Side-chain swaps in a nanobody against a GntR family regulator

The target was a GntR family transcriptional regulator from Bacillota.

Target sequence: MFRIDQRNSTPIYQQLVQEVKEAILKGLLRPSERLPSVRELAVQLTINPNTIQKSYQELERQGIIENLQGKGTFVAEHYRPTKDRERLSILKDDLRRILVDAHYLGLNEDELLRMVEQLLTELKMGEDNR

Starting nanobody, numbered sequentially along the chain: QVQLQESGGGLVQAGGSLRLSCAVSGSTSGIISLGWYRQAPGKQREFVASITSDGTTNYRDSVKGRFTISRDNAKNTVYLQMNSLKPEDTAVYYCNALQEVRGSYNPFAEYWGQGTQVTVSS

Modelled complex:
Amino acid sequence: MFRIDQRNSTPIYQQLVQEVKEAILKGLLRPSERLPSVRELAVQLTINPNTIQKSYQELERQGIIENLQGKGTFVAEHYRPTKDRERLSILKDDLRRILVDAHYLGLNEDELLRMVEQLLTELKMGEDNR
Amino acid sequence: QVQLQESGGGLVQAGGSLRLSCAVSGSTSGIISLGWYRQAPGKQREFVASITSDGTTNYRDSVKGRFTISRDNAKNTVYLQMNSLKPEDTAVYYCNALQEVRGSYNPFAEYWGQGTQVTVSS
Repeated sequence: MFRIDQRNSTPIYQQLVQEVKEAILKGLLRPSERLPSVRELAVQLTINPNTIQKSYQELERQGIIENLQGKGTFVAEHYRPTKDRERLSILKDDLRRILVDAHYLGLNEDELLRMVEQLLTELKMGEDNR
Repeated sequence: QVQLQESGGGLVQAGGSLRLSCAVSGSTSGIISLGWYRQAPGKQREFVASITSDGTTNYRDSVKGRFTISRDNAKNTVYLQMNSLKPEDTAVYYCNALQEVRGSYNPFAEYWGQGTQVTVSS
């Protein structure tokens, strides 16, 4: 299922949202596949149900999952990226901070591009599930 | 920023009671959930109890009926009343807050206290 590292300084909410997104990207969760309920996942992961509820609400807001009343929560059948200009601007600001930090860690452009290529491959971006 | 400070931990005999307190300070607007996690030696930190801003509570099954979470909004303090304590309740207890914020890619922030030790002797 999803892995949460509670010793990590990354908030549990952020880890859960990321784990669901990555599972879908990697094909471990398929379109229309059912996700565990908030209660089921809280028991499985031993985390606050409110944190899971907010994570699912955010994923639903982004169109990644769907809540079907009376039936549960599912991976969206046809994910359609939302080109939210505010969210894209925030993403660019985050990337800028990462690139500045990478510079002070001594990474040059070629090393950064190779790192990006490796991460894209690990996340299977640009591939449909076989 | 939100700061969380736990107090009330200590040594207690099995069957006894303790009340933990968590004082919440700083930029507290937008806090939607306050609660407690615990971590026993060699185990992962685990959820214990939470209370939302509207008063909804959640409990880990193993503590239901023995633990009660409450909050005093005037004092910005959340409490965990722990009754019928068992040796397996021995752990460091951490206060936790989930806050809705604007800013980066993630709309929620999470905060932790430093923890308070609860030891339940047989």

All structures and binding effects here were computed, not measured, and remain predictions however plausible they look.

Design 1 made the swap E110D in the nanobody's CDR3, and the predicted effect was negative. E110 had rested against target P11 and I12 and hydrogen-bonded to the I12 backbone. Aspartate kept its hold on I12 but lost P11, while binder L98 picked up a contact with target N50. Since the charge was unchanged, the shorter reach was the likely cost. The starting nanobody remained the running best.

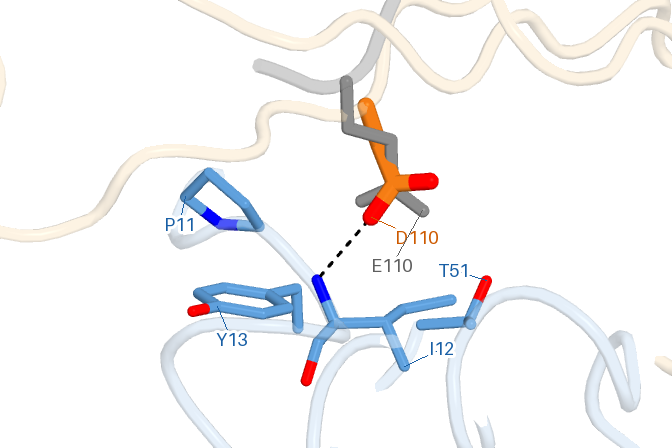
E110D beside target P11, I12, Y13 and T51, with the old side chain in gray, the new one in orange and target residues in blue. The close-ups each come from a single predicted structure, whose polar contacts are dashed; the description keeps to bonds found in a majority of the models.

Design 2 combined S50I in CDR2 with Y105D in CDR3. By the model, it was far less likely to bind than the start. Binder S50 had hydrogen-bonded to target N48 and N50, and binder Y105 had lain against R87 and I90 on a target helix. The variant could not be placed reliably, so its contacts were unknown. Isoleucine lacks serine's hydroxyl and aspartate lacks tyrosine's broad ring, and either loss could have mattered.

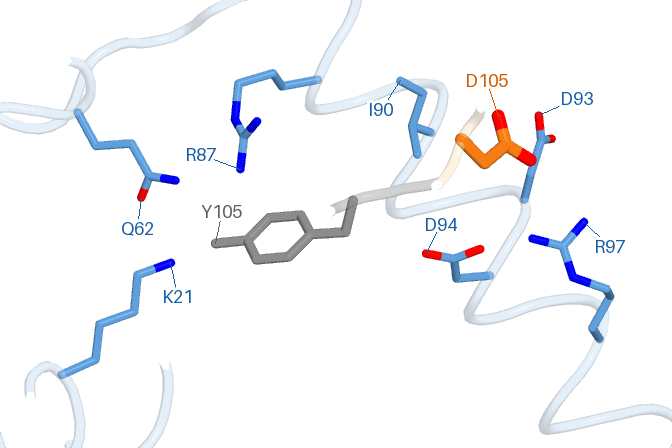
Y105D overlaid on the earlier pose, near target R87, I90, D93 and D94.

Design 3 paired I32D in CDR1 with S50Q, and the model judged it less likely to bind. Where I32 had simply leaned on target K54, aspartate formed a salt bridge with it and a hydrogen bond to target N50. Q50, however, only touched target N48, without serine's hydrogen bonds. Binder S33 also lost its bond to N48, and framework Y37 lost contact with target I47. The disruption around N48 may have outweighed the new charge pair, though the swaps were not separated.

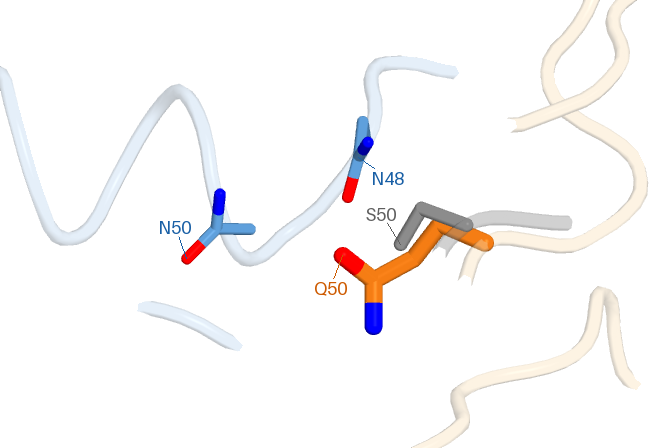
S50Q with target N48 and N50.

Design 4 tried S50N alone, with a strongly negative predicted effect. In place of the arrangement in which serine bonded to target N48 and N50, no dependable complex emerged. Asparagine can also donate and accept hydrogen bonds, so polarity alone seemed insufficient. The position probably needed serine's small size as well.

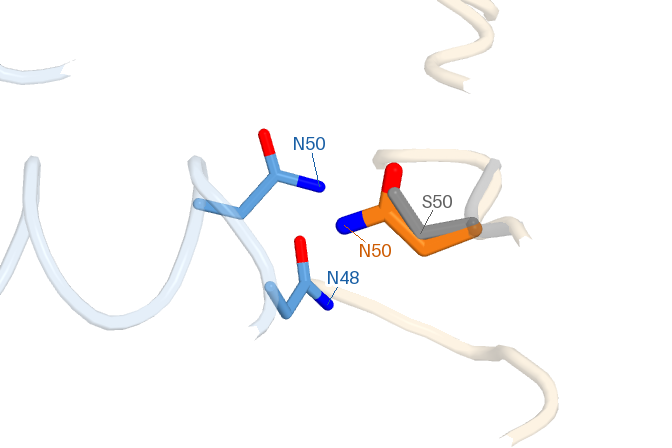
S50N overlaid on the earlier pose, next to target N48 and N50.

Design 5 changed a residue in each CDR, with S33N, T52Q and E110Y, and came out much less likely to bind in the model. Binder S33 had hydrogen-bonded to target N48 and N50, T52 had only grazed N50, and E110 had held target P11 and I12. No trustworthy pose showed what replaced those contacts. Every swap added bulk, which made crowding plausible, but none could be blamed individually.

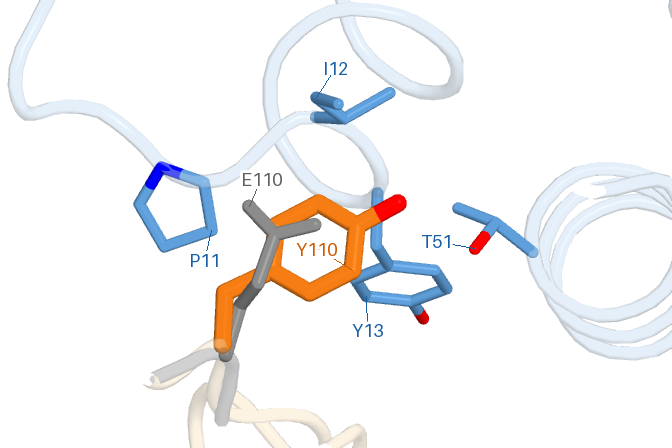
E110Y overlaid on the earlier pose, among target P11, I12, Y13 and T51.

Design 6 carried only I32L, and the predicted effect was neutral. Leucine sat against target K54 just as isoleucine had. The two are hydrophobic isomers, and either apparently suited the aliphatic stretch of the lysine. The swap was not kept, and the start stayed the running best.

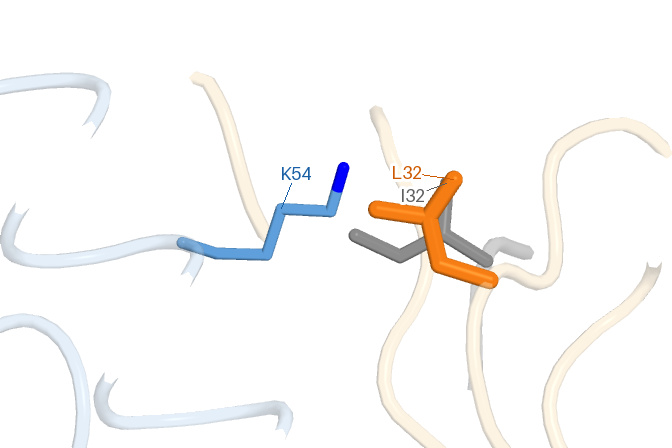
I32L beside target K54.

Design 7 joined I32E to E110M. Binding became far less likely, by the model. The old residues had contacted target K54 and the P11–I12 segment, respectively, and the new ones could not be located with confidence. Glutamate at 32 might in principle have paired with K54, but nothing showed that it did. Methionine at 110 kept a long side chain while giving up the carboxylate, a good acceptor for a backbone hydrogen bond, which offered one possible explanation.

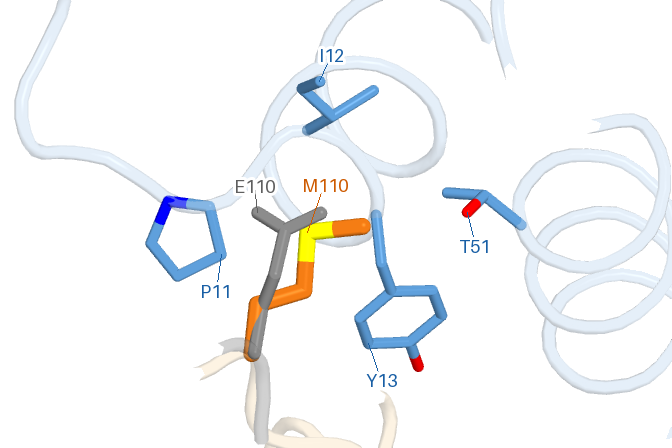
E110M with target P11, I12, Y13 and T51.

Design 8 introduced Y105W and F108D in CDR3, for a negative predicted effect. Y105 had lain on target R87 and I90, whereas tryptophan settled on target Y13 and E58. F108 had covered target Y13 and K54, whereas aspartate merely brushed target P11. Binder I32 also came away from K54, and binder P107 from Y13. The loop appeared to have shifted, perhaps because a small charged residue could not fill the phenylalanine's place, or because the larger ring favored another site.

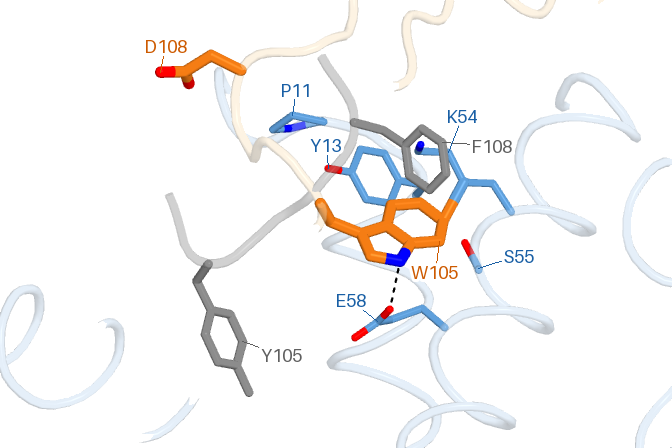
Y105W and F108D near target P11, Y13, K54 and E58, with the old binder overlaid on the new pose.

Design 9 was the single swap S50E, which the model found much less likely to bind. No reliable binding geometry replaced serine's hydrogen bonds to target N48 and N50. Glutamate brought both length and charge to a spot where even asparagine had fared badly, again suggesting that there was little room.

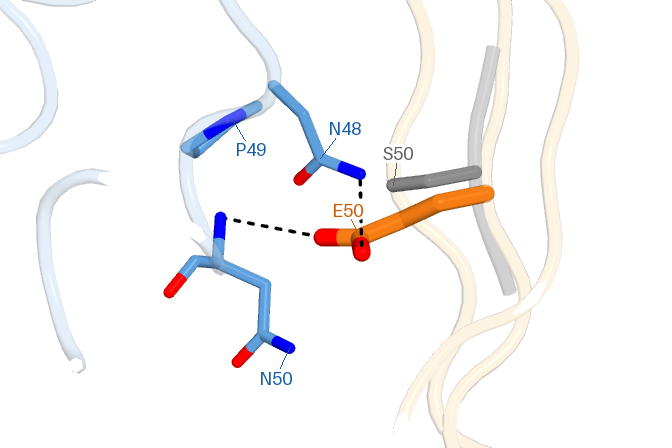
S50E beside target N48, P49 and N50.

Design 10 tested P107F in CDR3, and its predicted effect was strongly negative. Proline had nestled against target Y13 and E58, but the phenylalanine variant had no well-defined placement. Although an aromatic ring might seem a good partner for Y13, proline is compact and restricts the backbone. The swap may have loosened the loop's shape, overfilled the space, or both.

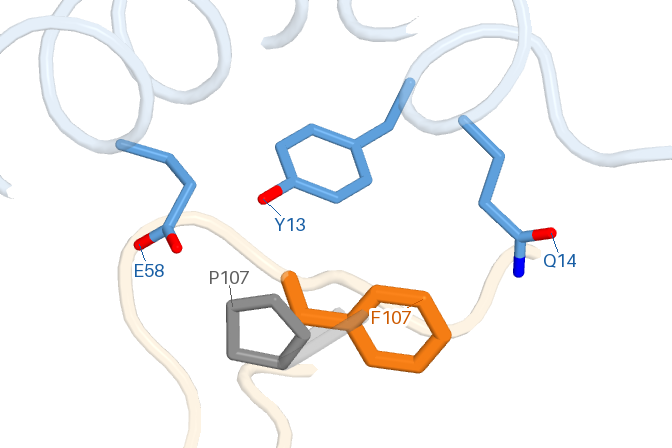
P107F overlaid on the earlier pose, near target Y13, Q14 and E58.

Design 11 brought together S50L, S104Y and F108R and was, by the model, far less likely to bind. Binder S104 had made no lasting target contact, while S50 had bonded to target N48 and N50 and F108 had rested on target Y13 and K54. The new complex was too uncertain to read. Leucine removed the hydroxyl at 50, and arginine would have put a positive charge near K54, so there was more than one plausible cause.

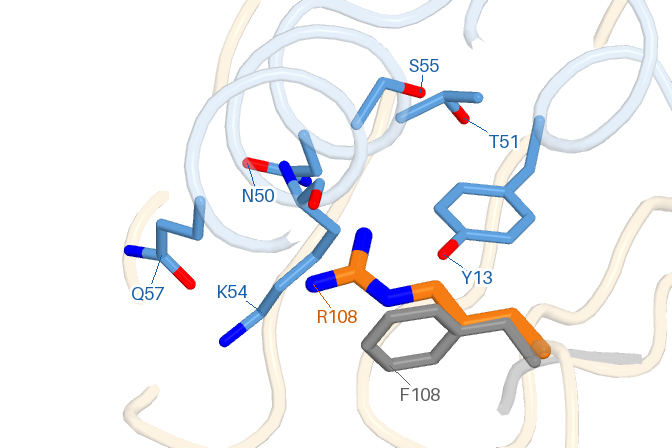
F108R overlaid on the earlier pose, among target Y13, N50, T51 and K54.

Design 12 made the CDR3 swaps G103D and E110H. The predicted effect was large and negative. G103 had no consistent contact with the target, E110 had engaged target P11 and I12, and the variant gave no credible pose. Histidine may have been a poor substitute at the I12 backbone, or replacing glycine may have restricted a turn in the loop. The running best was still the start.

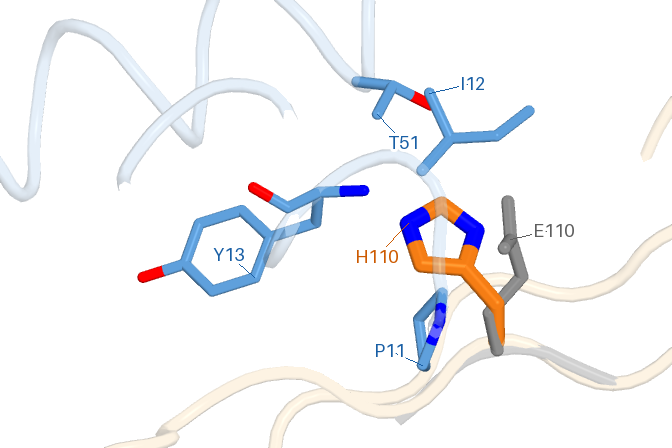
E110H overlaid on the earlier pose, beside target P11, I12, Y13 and T51.

Design 13 made the CDR3 swaps L98M, R102S and N106Y, and the predicted effect was positive. L98 had touched target K54, and methionine reached target Y13 and T51 as well. N106 had touched only target Q14, whereas tyrosine spread over Y13, Q14 and V17 and hydrogen-bonded to Q18. A ring with a polar tip plausibly suited this partly hydrophobic, partly polar helix face. Position 102 had no persistent contact before or after, so the contacts said nothing about its role. The gain belonged to the swaps as a set, and all were carried into the new running best.

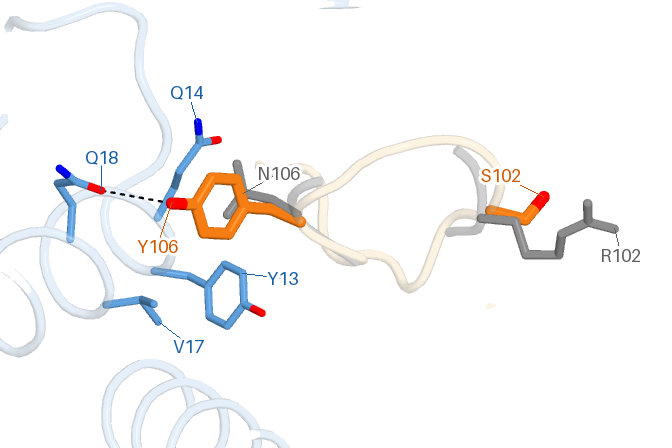
N106Y and R102S, with target Y13, Q14, V17 and Q18.

Design 14 added F108I to design 13 and was more likely to bind, by the model. Phenylalanine had contacted target Y13 and K54. Isoleucine kept Y13, and K54 formed a new salt bridge with binder E100. The smaller hydrophobic side chain may have preserved the useful packing while freeing the lysine to reach an acidic partner. Unlike the aspartate and arginine tried here earlier, it also kept the position nonpolar. This became the running best.

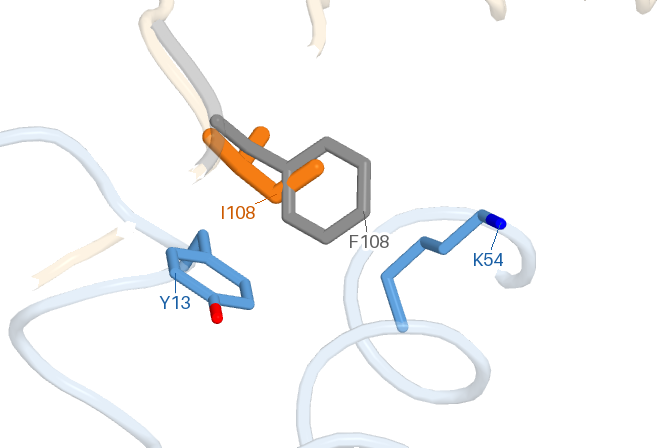
F108I with target Y13 and K54.

Design 15 applied M98E and Y105N to design 14, with a positive predicted effect. In that parent, M98 lay against target T51 and K54. Glutamate stayed against T51 and hydrogen-bonded to both it and target N50. Y105, which by then rested on target L91, gave way to an asparagine that contacted target R87 and I90 and made backbone-mediated hydrogen bonds with R87. Elsewhere, binder T52 closed onto N50, but the salt bridge from binder E100 to K54 disappeared, as did the packing of binder E110 and W112 against target I12. The new hydrogen bonds presumably outweighed those losses, though neither swap was tested alone. Both entered the running best.

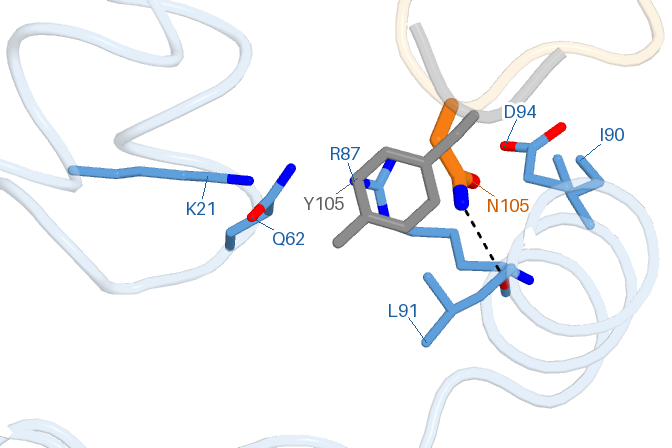
Y105N near target R87, I90, L91 and D94.

Design 16 put I32S and S33F into CDR1 of design 15, and the model made binding much less likely. I32 had leaned on target K54, and S33 had hydrogen-bonded to target N48. The variant found no convincing position on the target. Serine at 32 offered less hydrophobic surface, while phenylalanine at 33 put a large ring where a hydroxyl had met N48, and either could have been responsible. Neither was kept.

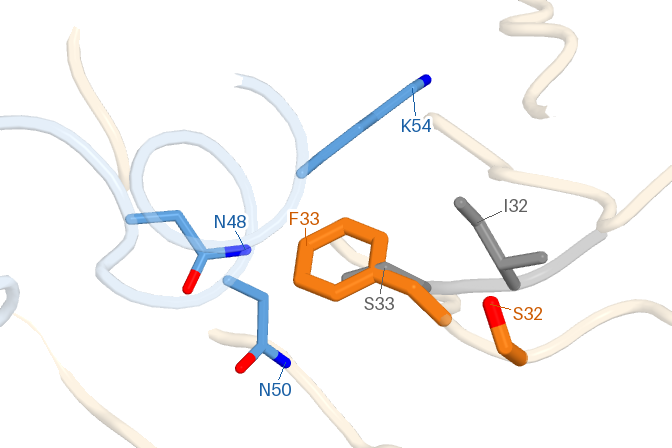
S33F and I32S, with target N48, N50 and K54.

Design 17 tried I32P, N58Q and Y106L, also on design 15. Its predicted effect was strongly negative. I32 had contacted target K54, N58 in CDR2 had sat against target P49, and Y106 had covered target Y13, Q14 and V17 while bonding to Q18. The new contacts could not be established. Leucine could not have supplied tyrosine's hydroxyl, proline may have distorted CDR1, and glutamine may have been too long beside P49, but these possibilities were not separated.

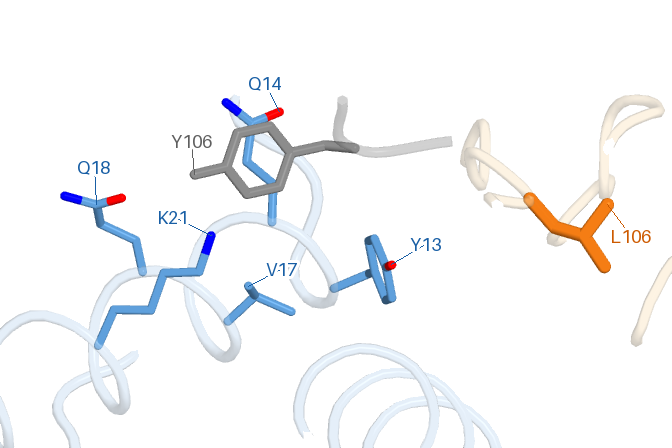
Y106L overlaid on the earlier pose, along target Y13, Q14, V17, Q18 and K21.

The overall best was design 15, which differed from the start by L98E, R102S, Y105N, N106Y and F108I, all in CDR3. By the model, it was far more likely to bind than the starting nanobody, and its interface was predicted with confidence.

Final sequence: QVQLQESGGGLVQAGGSLRLSCAVSGSTSGIISLGWYRQAPGKQREFVASITSDGTTNYRDSVKGRFTISRDNAKNTVYLQMNSLKPEDTAVYYCNAEQEVSGSNYPIAEYWGQGTQVTVSS

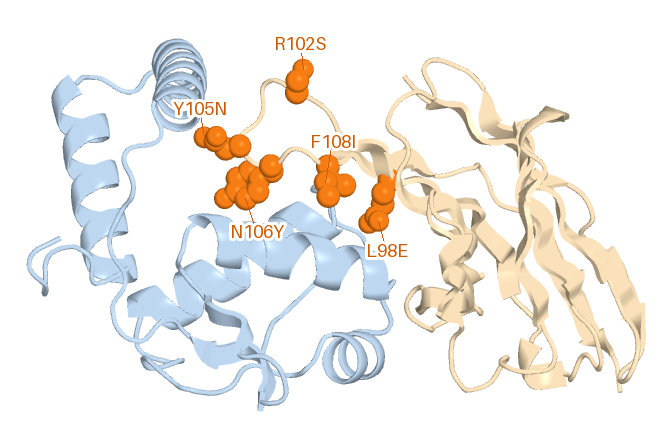
The whole final complex, with the target in pale blue, the binder in pale orange and the side chains that differ from the start as orange spheres.

Taken together, the predictions favored a binder that met target N48 with small hydroxyl side chains, at S33 and S50. The case was clearest for S50, where every design with a larger residue fared worse, including both single swaps. Around these serines, binder Y37, F47 and N58 held the target's T46–P49 loop, R45 bonded through its backbone to target Q6, and D61 paired with target R39. Those contacts were present in both the start and the best design, although the framework residues among them were never varied.

In CDR3, the predictions favored hydrophobic cover for target Y13: proline at 107, isoleucine in preference to phenylalanine at 108, and a tyrosine at 106 that also reached V17 and Q18. On either side they favored hydrogen-bonding residues, with glutamate at 98 facing target N50 and T51, asparagine at 105 facing R87, and glutamate at 110 reaching P11 and the I12 backbone. Support for the choices at 98, 105 and 106 came only from combined swaps. At binder position 32, isoleucine or leucine served about equally against target K54.

The changes to avoid, by the model, were enlarging S50, putting phenylalanine in place of P107 and shortening E110. Bulk at 33, charge at 108 and other replacements at 110 also appeared only in designs predicted less likely to bind, though always alongside other swaps.